# Mutating a minibinder against a flavin reductase like protein

The binder in this study covered a surface of helices, strands and loops on a flavin reductase like domain-containing protein from Pseudomonadota. That surface combined nonpolar side chains with small polar residues and several arginines. The structures and binding effects described here are a prediction model's plausible guesses, and none was measured.

Target sequence, possibly one domain of the protein: MSAAANPALERPRSEIEDLRAALGQFATGVAIVTTRAPDGRSVGLTVNSFASVSLEPPLVLWSLSKRSSSLEAFRVAPSVAIHVLSAEQEALARRFASPSADRFAGLHRGIGPAGVPLLEGCVARFICTPYARTEAGDHLVFILRVERWARAAGPALVFHAGRFCGMGQDAAPPAAPERGVDFTRAPRPGIVPH

Starting binder, 87 residues: SDDDDELEEAEEVKDILIEKLKQREAKAKPRDKSEYRDLIRNIEDGFDSANPEQKRRLAQQFRRLLEYLEENPDEDSIYFFIIIFLN

Structure prediction before any mutation:
């Protein structure tokens, strides 16, 4: 039996609003997730649902509303990039959270596997392939295998209680590796990384 | 024609959405008013510069956001529900 078929299980509006407020107390980073749609469009959106899952194999997750206009592009995506935003990228986060005919207009971007748009300036970037997907209420949860990653120094952008904010004074970011290249990637032998 | 009707509908949805956002801005706490103003400006500029195919896609996004706003009249932060509930 499905809980969705039983109206007695619906929650009062005031309880739902309290749940949203409670959920918002969990501070998160902010990420932009990108892919290339089958029709060739660049697709991207701001989320706060990014989380690590596993180191072996290297897995991450994020979730997307079933009502999103981007849903089908991500459901069929052969490659996905996840960009963990720096504190200096609040404007970019707002841009990819807003209605737009082309969120990428005027942006410099790289090209990843399968044409995935790669954004610059973030504090971490993960280039991923599909691993698993499951329905979870009004969202799909995407579990992705990390094929390549990079990181950079700098404070991360934070989202808390419906607001973008920065990190506190005691949360200094790690220093960038000398010479500006991070080779701590933990790949398995297979596809040649780039 | 049907194409002209679709573009007319897209503009109507945009106008309704903008009016709803202005109503939210008027009631918003001072710290949130600028977020509504910025979103309104971006919607107007983006629609005005869009070609017909882009306007149809924008209209879908506008209808979804408008439905959400109507279903959630007391939510103060525009980006909280965009990120958590629409994206």
């Amino acid at each position: 039996m499905s809980a969705a078929a039983n109206p007695a299980l619906e929650r009062p509006r005031s309880e739902i609003e309290d749940l949203r407020a409670a959920l918002g107390q969990f501070a998160t980073g902010v990420a932009i997730v990108t892919t290339r749609a089958p029709d060739g469009r660049s697709v991207g959106l701001t989320v706060n649902s990014f989380a690590s899952v596993s180191l072996e194999p290297p897995l991450v997750l994020w979730s997307l509303s079933k009502r999103s206009s981007s849903l089908e592009a991500f459901r069929v995506a052969p490659s996905v990039a996840i960009h963990v935003l720096s504190a200096e990228q609040e404007a970019l986060a707002r841009r990819f959270a807003s209605p737009s005919a082309d969120r990428f207009a005027g942006l410099h971007r790289g090209i990843g596997p399968a044409g995935v748009p790669l954004l610059e300036g973030c504090v971490a970037r993960f280039i991923c392939t599909p691993y698993a997907r499951t329905e979870a209420g009004d969202h799909l949860v995407f579990i992705l295998r990390v094929e390549r990653w990079a990181r950079a120094a700098g404070p991360a952008l934070v989202f808390h209680a419906g607001r973008f904010c920065g990190m506190g004074q005691d949360a200094a970011p790690p220093a960038a590796p000398e010479r500006g290249v991070d080779f701590t990637r933990a790949p398995r032998p297979g596809i040649v990384p780039h | 024609s049907d194409d002209d009707d679709e573009l007319e509908e897209a503009e109507e949805v945009k106008d309704i959405l903008i009016e709803k956002l202005k109503q939210r801005e008027a009631k918003a706490k001072p710290r949130d008013k600028s977020e509504y103003r910025d979103l309104i400006r971006n919607i107007e500029d983006g629609f005005d510069s869009a070609n017909p195919e882009q306007k149809r896609r924008l209209a879908q996004q506008f209808r979804r956001l408008l439905e959400y706003l109507e279903e959630n009249p007391d939510e103060d932060s525009i980006y909280f529900f965009i990120i958590i509930f629409l994206n």

The binder's helices 2 and 3 lay along the target's stretch from Arg94 to Ala101, while helix 4 reached the target's Arg20, Phe159 and Phe164. A script chose the mutations, all in the binder. Each design was built on and compared with the best one so far, called the template.

1. Arg31Ala, Gln61Arg and Tyr79Phe were predicted to diminish binding sharply. The model could not place this binder reliably, so its contacts are unknown. Previously, Arg31 in helix 2 had touched the target's Arg163, Gln61 in helix 3 had hydrogen-bonded to the backbone of target Ser100, and Tyr79 in helix 4 had rested against target Arg94, Ala97 and Phe164. The loss could not be traced to any one mutation, and the starting binder remained the template.

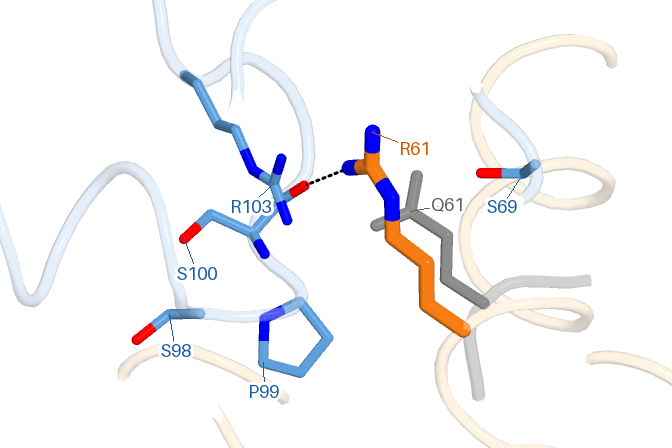
Gln61Arg near the target's Ser98, Pro99 and Ser100, with the old side chain gray, the new one orange and target residues blue. The close-ups each come from a single predicted structure, whose polar contacts are dashed; the text counts only contacts that most of the models share.

2. Glu71Asp and Asp74Ser left predicted binding about the same and were not kept. At the end of helix 3, either acid only grazed the target's Arg13. In the following loop, Ser74 removed a negative charge near target Glu17 and hydrogen-bonded to it through the binder backbone. That relief may have been offset by the loss of a backbone hydrogen bond between binder Asn87 and target Ser65.

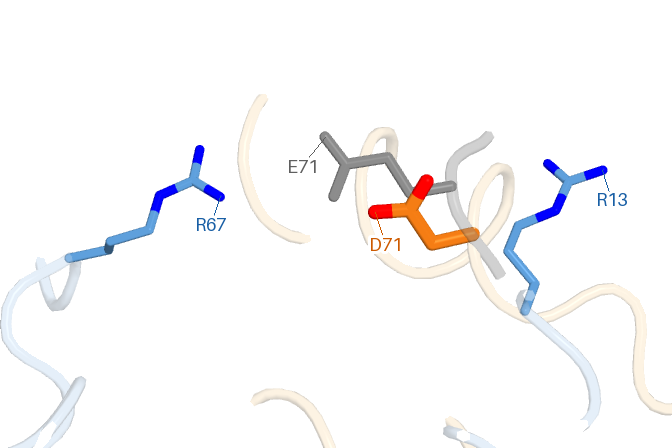
Glu71Asp beside the target's Arg13 and Arg67.

3. Gln54Leu and Leu58Trp, both in helix 3, gave a predicted loss and were dropped. Leu54 kept little of the glutamine's contact with target Ala101. Trp58 spread across the target's loop from Pro99 to Ala101, but binder Gln61 lost its hold there. Although helix 2 gained contacts, the bulky indole may have disturbed the fit of helix 3.

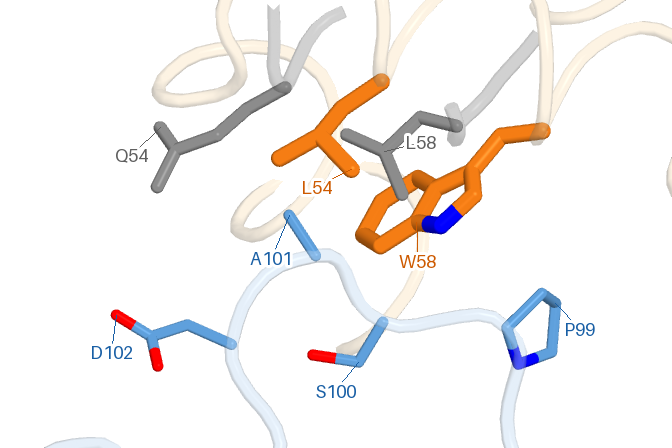
Leu58Trp and Gln54Leu by the target's Pro99, Ser100, Ala101 and Asp102.

4. Asp38Ile, Pro73Gly and Tyr79Trp were predicted to boost binding, and this design became the template. Positions 38 and 73 had lacked stable contacts. Now Ile38 in helix 2 leaned on the target's Arg94, whose long side chain offers nonpolar surface, and Gly73 in the loop hydrogen-bonded to target Glu17. Glycine has the backbone NH that proline lacks, a plausible explanation for that bond. Trp79 presented a larger ring to the tyrosine's former partners, and binder Asn42 gained a hydrogen bond to target Ser98. Any of these could have contributed.

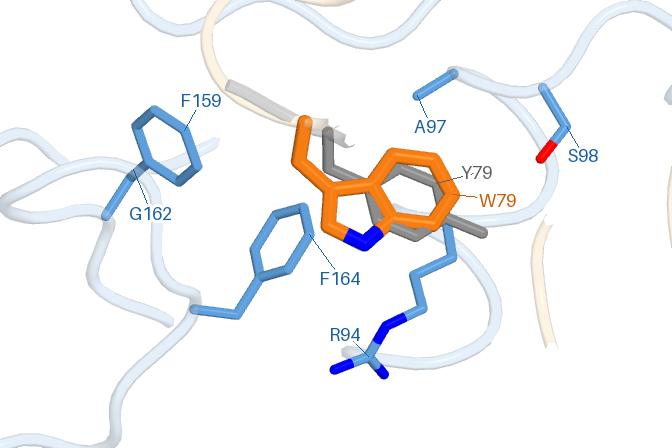
Tyr79Trp among the target's Arg94, Ala97, Phe159 and Phe164.

5. A predicted loss followed Asn42Met, Ile43Phe and Ile84Leu, so the template stood. In helix 2, Met42 touched the target's Arg94 and Ser98 but gave up the asparagine's hydrogen bond, while Phe43 met target Pro99 as isoleucine had. Leu84 in helix 4 retained the backbone bond to target His139. Trading a polar contact for bulk may have unsettled the fit, since binder Leu39, Phe80 and Ile83 also shed contacts.

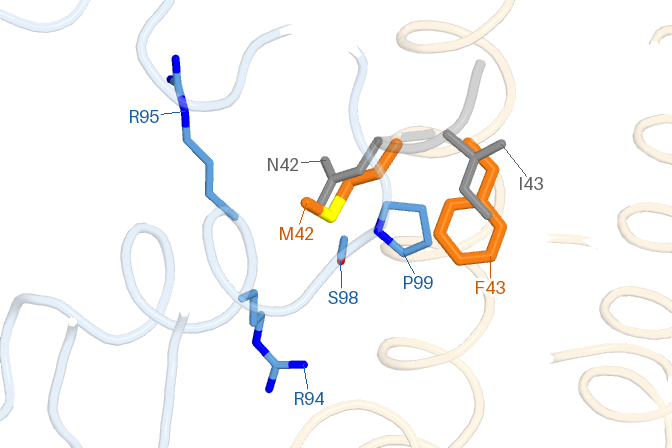
Asn42Met and Ile43Phe near the target's Arg94, Ser98 and Pro99.

6. Arg63Gln and Glu67Asp, in helix 3, made no appreciable difference to predicted binding and were set aside. Position 63 had no lasting contact in either form. The shorter Asp67 lost the glutamate's salt bridge to the target's Arg67, which suggests that this bridge mattered little.

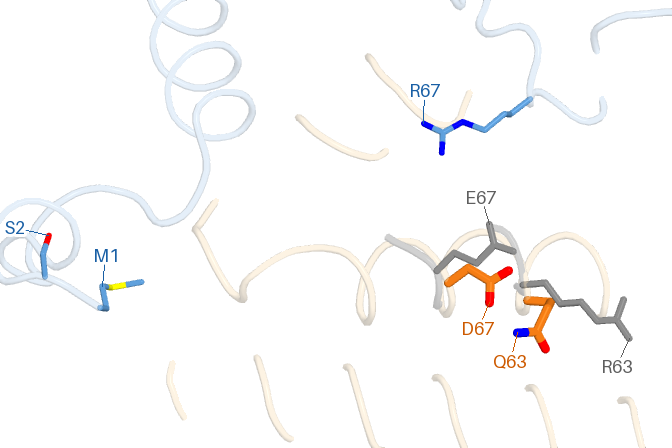
Glu67Asp and Arg63Gln with the target's Met1, Ser2 and Arg67.

7. Ile38Leu, Glu70Ala and Ser77Phe were predicted to diminish binding and were discarded. Leu38 still met the target's Arg94, and position 70 in helix 3 only brushed target Arg13 before and after. The clearest change was in the loop before helix 4, where Ser77 had hydrogen-bonded to the backbone of target Gly162. Phenylalanine touched that glycine but had no hydroxyl to offer it, a possible cause of the loss.

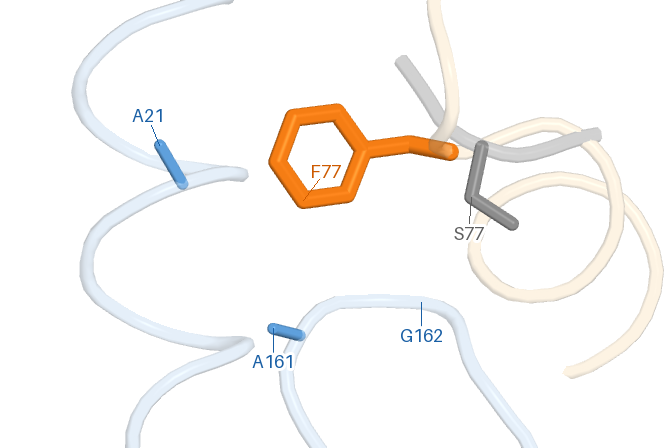
Ser77Phe next to the target's Ala21, Ala161 and Gly162.

8. Ser77Ile with Ile84Glu also brought a predicted loss, leaving the template in place. Ile77 lost the serine's hold on target Gly162 altogether. Glu84 added a hydrogen bond to target Asn48, but binder Asn87 lost its backbone bond to target Ser65. This result strengthened the case for a small polar residue at 77, although the new acid may have shared the blame.

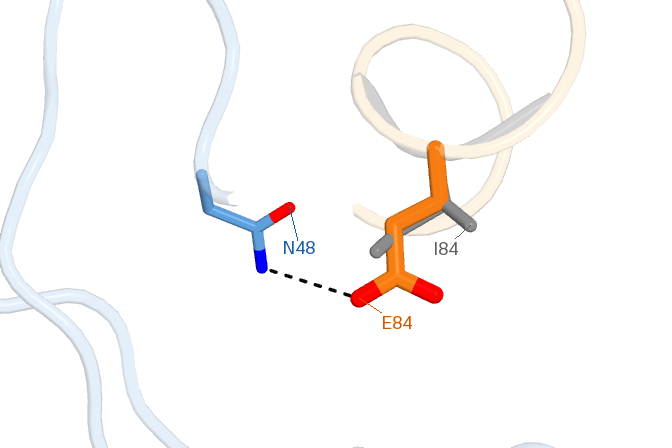
Ile84Glu beside the target's Asn48.

9. Predicted binding was diminished by Arg64Ala, Leu66Ala and Ile82Phe, and none was retained. In helix 3, Ala64 lost the arginine's hydrogen bond to the backbone of target Arg67, while position 66 stayed clear of the target. In helix 4, Phe82 made only glancing contact with target Ala97, where isoleucine had fitted closely. Binder Asn42 also parted from target Ser98. New polar contacts from binder Gln61 and Glu71 apparently did not compensate.

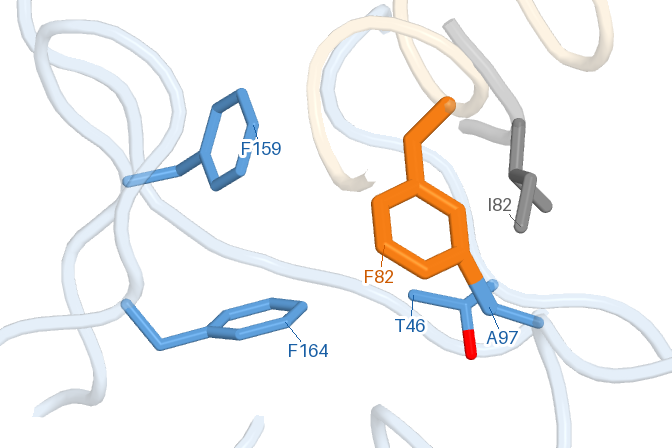
Ile82Phe near the target's Thr46, Ala97, Phe159 and Phe164.

10. With Arg31Trp, Phe80Asn and Ile84Ser, predicted binding held roughly steady, as did the template. Trp31 hardly reached the target's Arg163, but it removed a positive charge from beside that arginine. In helix 4, Asn80 gave up the phenyl ring's contacts with target Arg20, Gly24 and Phe159, while Ser84 hydrogen-bonded to target Asn48. Either gains balanced losses or the ring mattered less than its broad contact suggested.

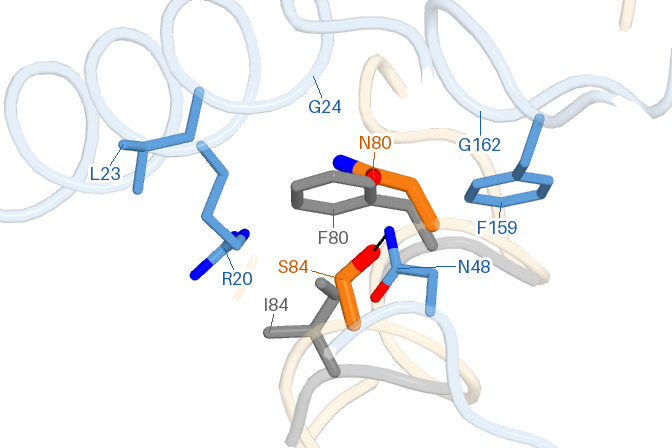
Phe80Asn and Ile84Ser with the target's Arg20, Gly24, Asn48 and Phe159.

11. Leu58Trp, Gln61Leu and Leu86Phe produced a predicted loss and were not adopted. Trp58 exchanged the leucine's contact with target Pro99 for one with Asp102. Leu61 stayed against that proline, and Phe86 in helix 4 newly reached it, but binder Asn87 lost its hydrogen bond to the backbone of target Thr46. As in design 3, tryptophan at 58 may have been too large for the site.

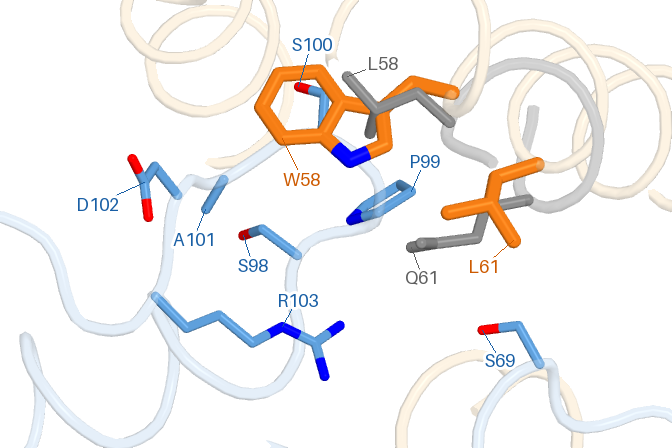
Leu58Trp and Gln61Leu along the target's loop from Ser98 to Arg103.

12. Ala50Lys and Glu67Asp yielded a predicted gain and were carried into a new template. Ala50, in the loop between helices 2 and 3, had grazed the target's Ala101, whereas Lys50 had no persistent partner. Asp67 again lost the salt bridge to target Arg67, and binder Phe80 picked up target Leu23. These contacts do not explain the gain. Design 6 hinted that the lysine mattered more, but neither mutation was tested alone.

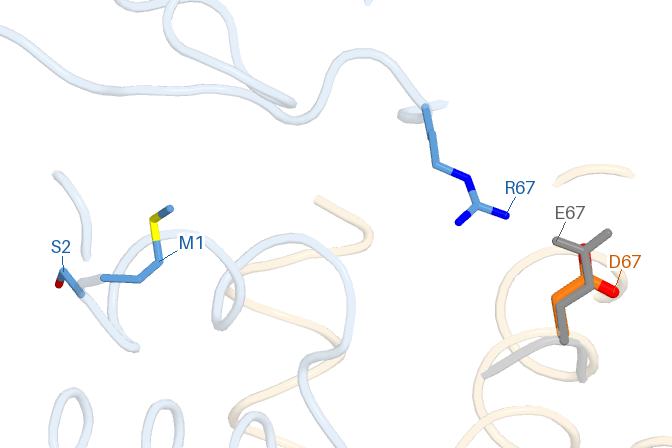
Glu67Asp with the target's Met1, Ser2 and Arg67.

13. Ile43Tyr and Glu75Arg were rejected after a large predicted loss. Arg75, in the loop before helix 4, turned a like-charge approach to target Glu17 into a salt bridge, normally a favorable exchange. Tyr43 still touched target Pro99, but its helix 2 neighbors Leu39 and Asn42 both let go of target Ser98. Together with design 5, this suggested that an aromatic ring at 43 disturbed the seating of that helix.

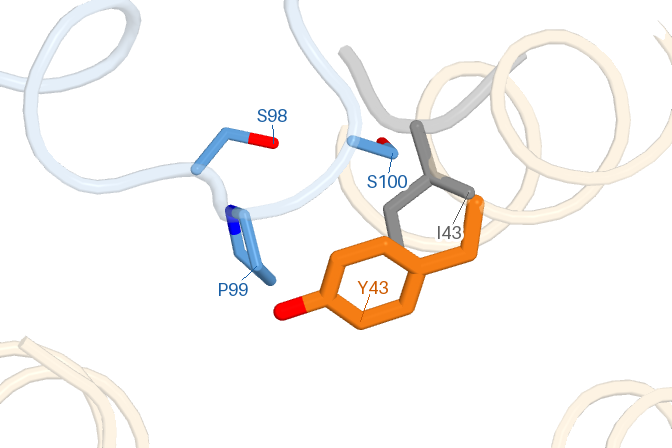
Ile43Tyr against the target's Ser98, Pro99 and Ser100.

14. Gln61Trp, Glu71Asp and Phe80Asp were about neutral for predicted binding and went no further. Trp61 kept contact with target Pro99 but lost the hydrogen bond to the Ser100 backbone. Asp71 formed a salt bridge with target Arg13. Asp80 formed another with target Arg20, while relinquishing target Leu23 and Gly24. Charge pairing may have made up for the reduced nonpolar contact.

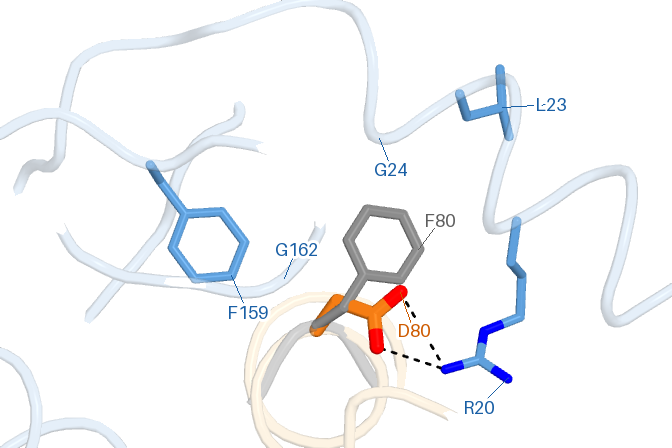
Phe80Asp among the target's Arg20, Leu23, Gly24 and Phe159.

15. Leu39Ala, Arg57His and Phe85Asn caused a steep predicted loss, and the template was unchanged. No trustworthy bound arrangement emerged, so only the old contacts offered clues. Leu39 in helix 2 had touched the target's Ser98, Arg57 in helix 3 had lain against target Arg41, and Phe85 in helix 4 had met target Arg20. Shrinking two hydrophobic side chains could have weakened the interface or the binder's own fold.

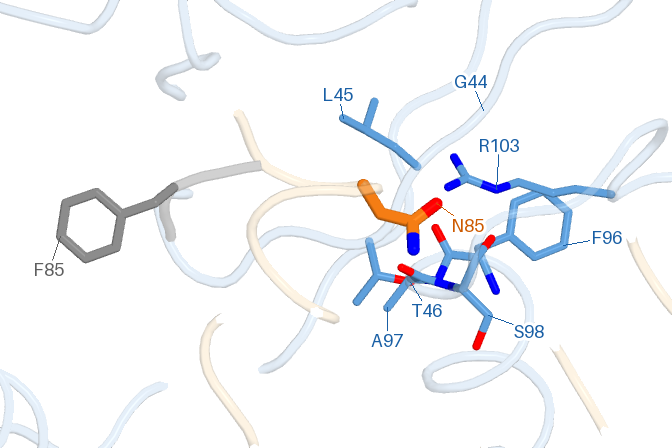
Phe85Asn, overlaid on the template's pose, near the target's Leu45, Thr46, Phe96 and Ala97.

16. Arg31Glu, Ile84Lys and Phe85Tyr were predicted to boost binding, making this design the template. Glu31 removed the like charge beside target Arg163 and bonded to it through the binder backbone, while binder Glu35 gained a salt bridge to the same arginine. Lys84 kept the backbone bond to target His139 and added a hydrogen bond to target Ser63. Tyr85 preserved the phenylalanine's contacts and also reached target His139. Better charge matching and added contacts were both plausible contributors.

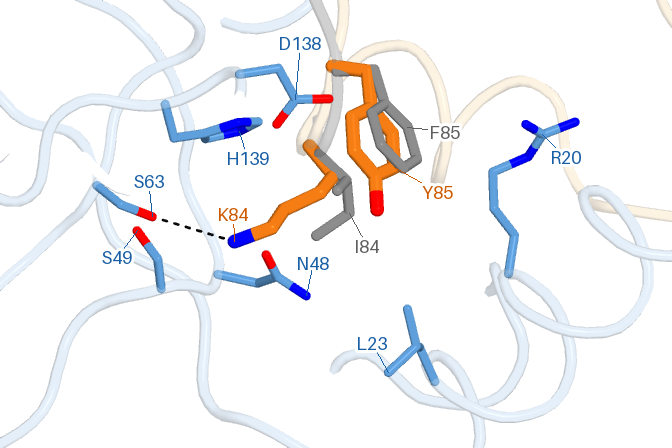
Phe85Tyr and Ile84Lys with the target's Arg20, Ser63, Asp138 and His139.

17. Lys27Glu, Asp76Pro and Phe80Tyr left predicted binding essentially unchanged and were not taken up. Position 27 in helix 1 had no regular contact either way. In the loop, Pro76 traded a salt bridge with target Arg20 for wider contact that included target Ala21, Ala161 and Gly162. Tyr80 kept most of the phenylalanine's partners but lost target Leu23. These exchanges may have roughly cancelled.

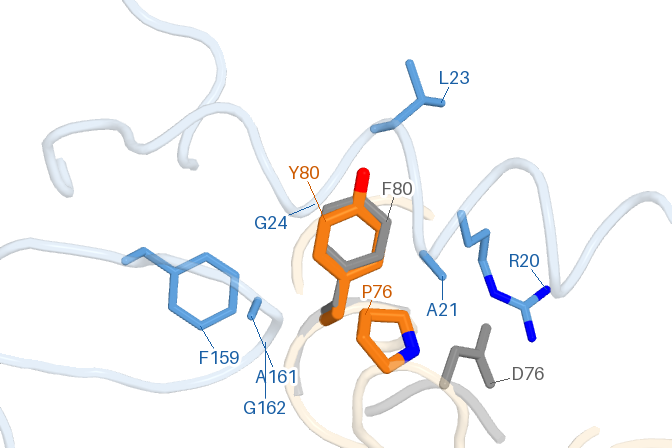
Phe80Tyr and Asp76Pro near the target's Arg20, Ala21, Phe159 and Gly162.

Design 16 was the best overall, with a confidently modelled interface and a large predicted gain over the start. It carried Arg31Glu, Asp38Ile, Ala50Lys, Glu67Asp, Pro73Gly, Tyr79Trp, Ile84Lys and Phe85Tyr.

Final binder: SDDDDELEEAEEVKDILIEKLKQREAKAKPEDKSEYRILIRNIEDGFDSKNPEQKRRLAQQFRRLLDYLEENGDEDSIWFFIIKYLN

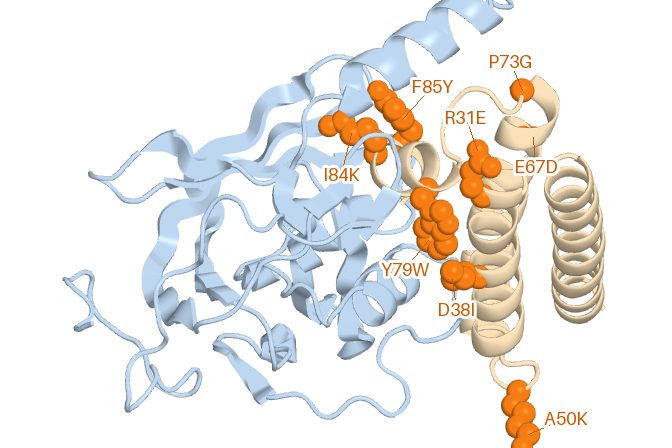
The final complex, with the target pale blue, the binder pale orange and the side chains that differ from the start as orange spheres.

The predictions favored a binder that filled the target's nonpolar patch with helix 4: a large aromatic at 79 against target Arg94, Ala97, Phe159 and Phe164, with isoleucines at 82 and 83 alongside. Position 83 was never varied, so its role rests on contacts alone. The best design also had lysine at 84 for target Ser63 and an aromatic at 85 for target Arg20 and His139. Position 80 was more tolerant, accepting aromatic, polar or acidic residues.

Along the target's stretch from Arg94 to Ala101, the predictions favored moderately sized aliphatic side chains at binder positions 38, 43 and 58, with asparagine at 42 to bond with target Ser98. Acids at binder positions 31, 32 and 35 suited target Arg163. In the binder's loop, glycine at 73 offered a backbone bond to target Glu17, and serine at 77 supplied a hydroxyl for target Gly162.

The changes to avoid, on these predictions, were aromatics at binder positions 43, 58 and 82, hydrophobic replacements for Asn42 or Ser77, and the combinations in designs 1 and 15. A new salt bridge did not guarantee a predicted gain. Because mutations always came in groups, each single-position preference remains an inference.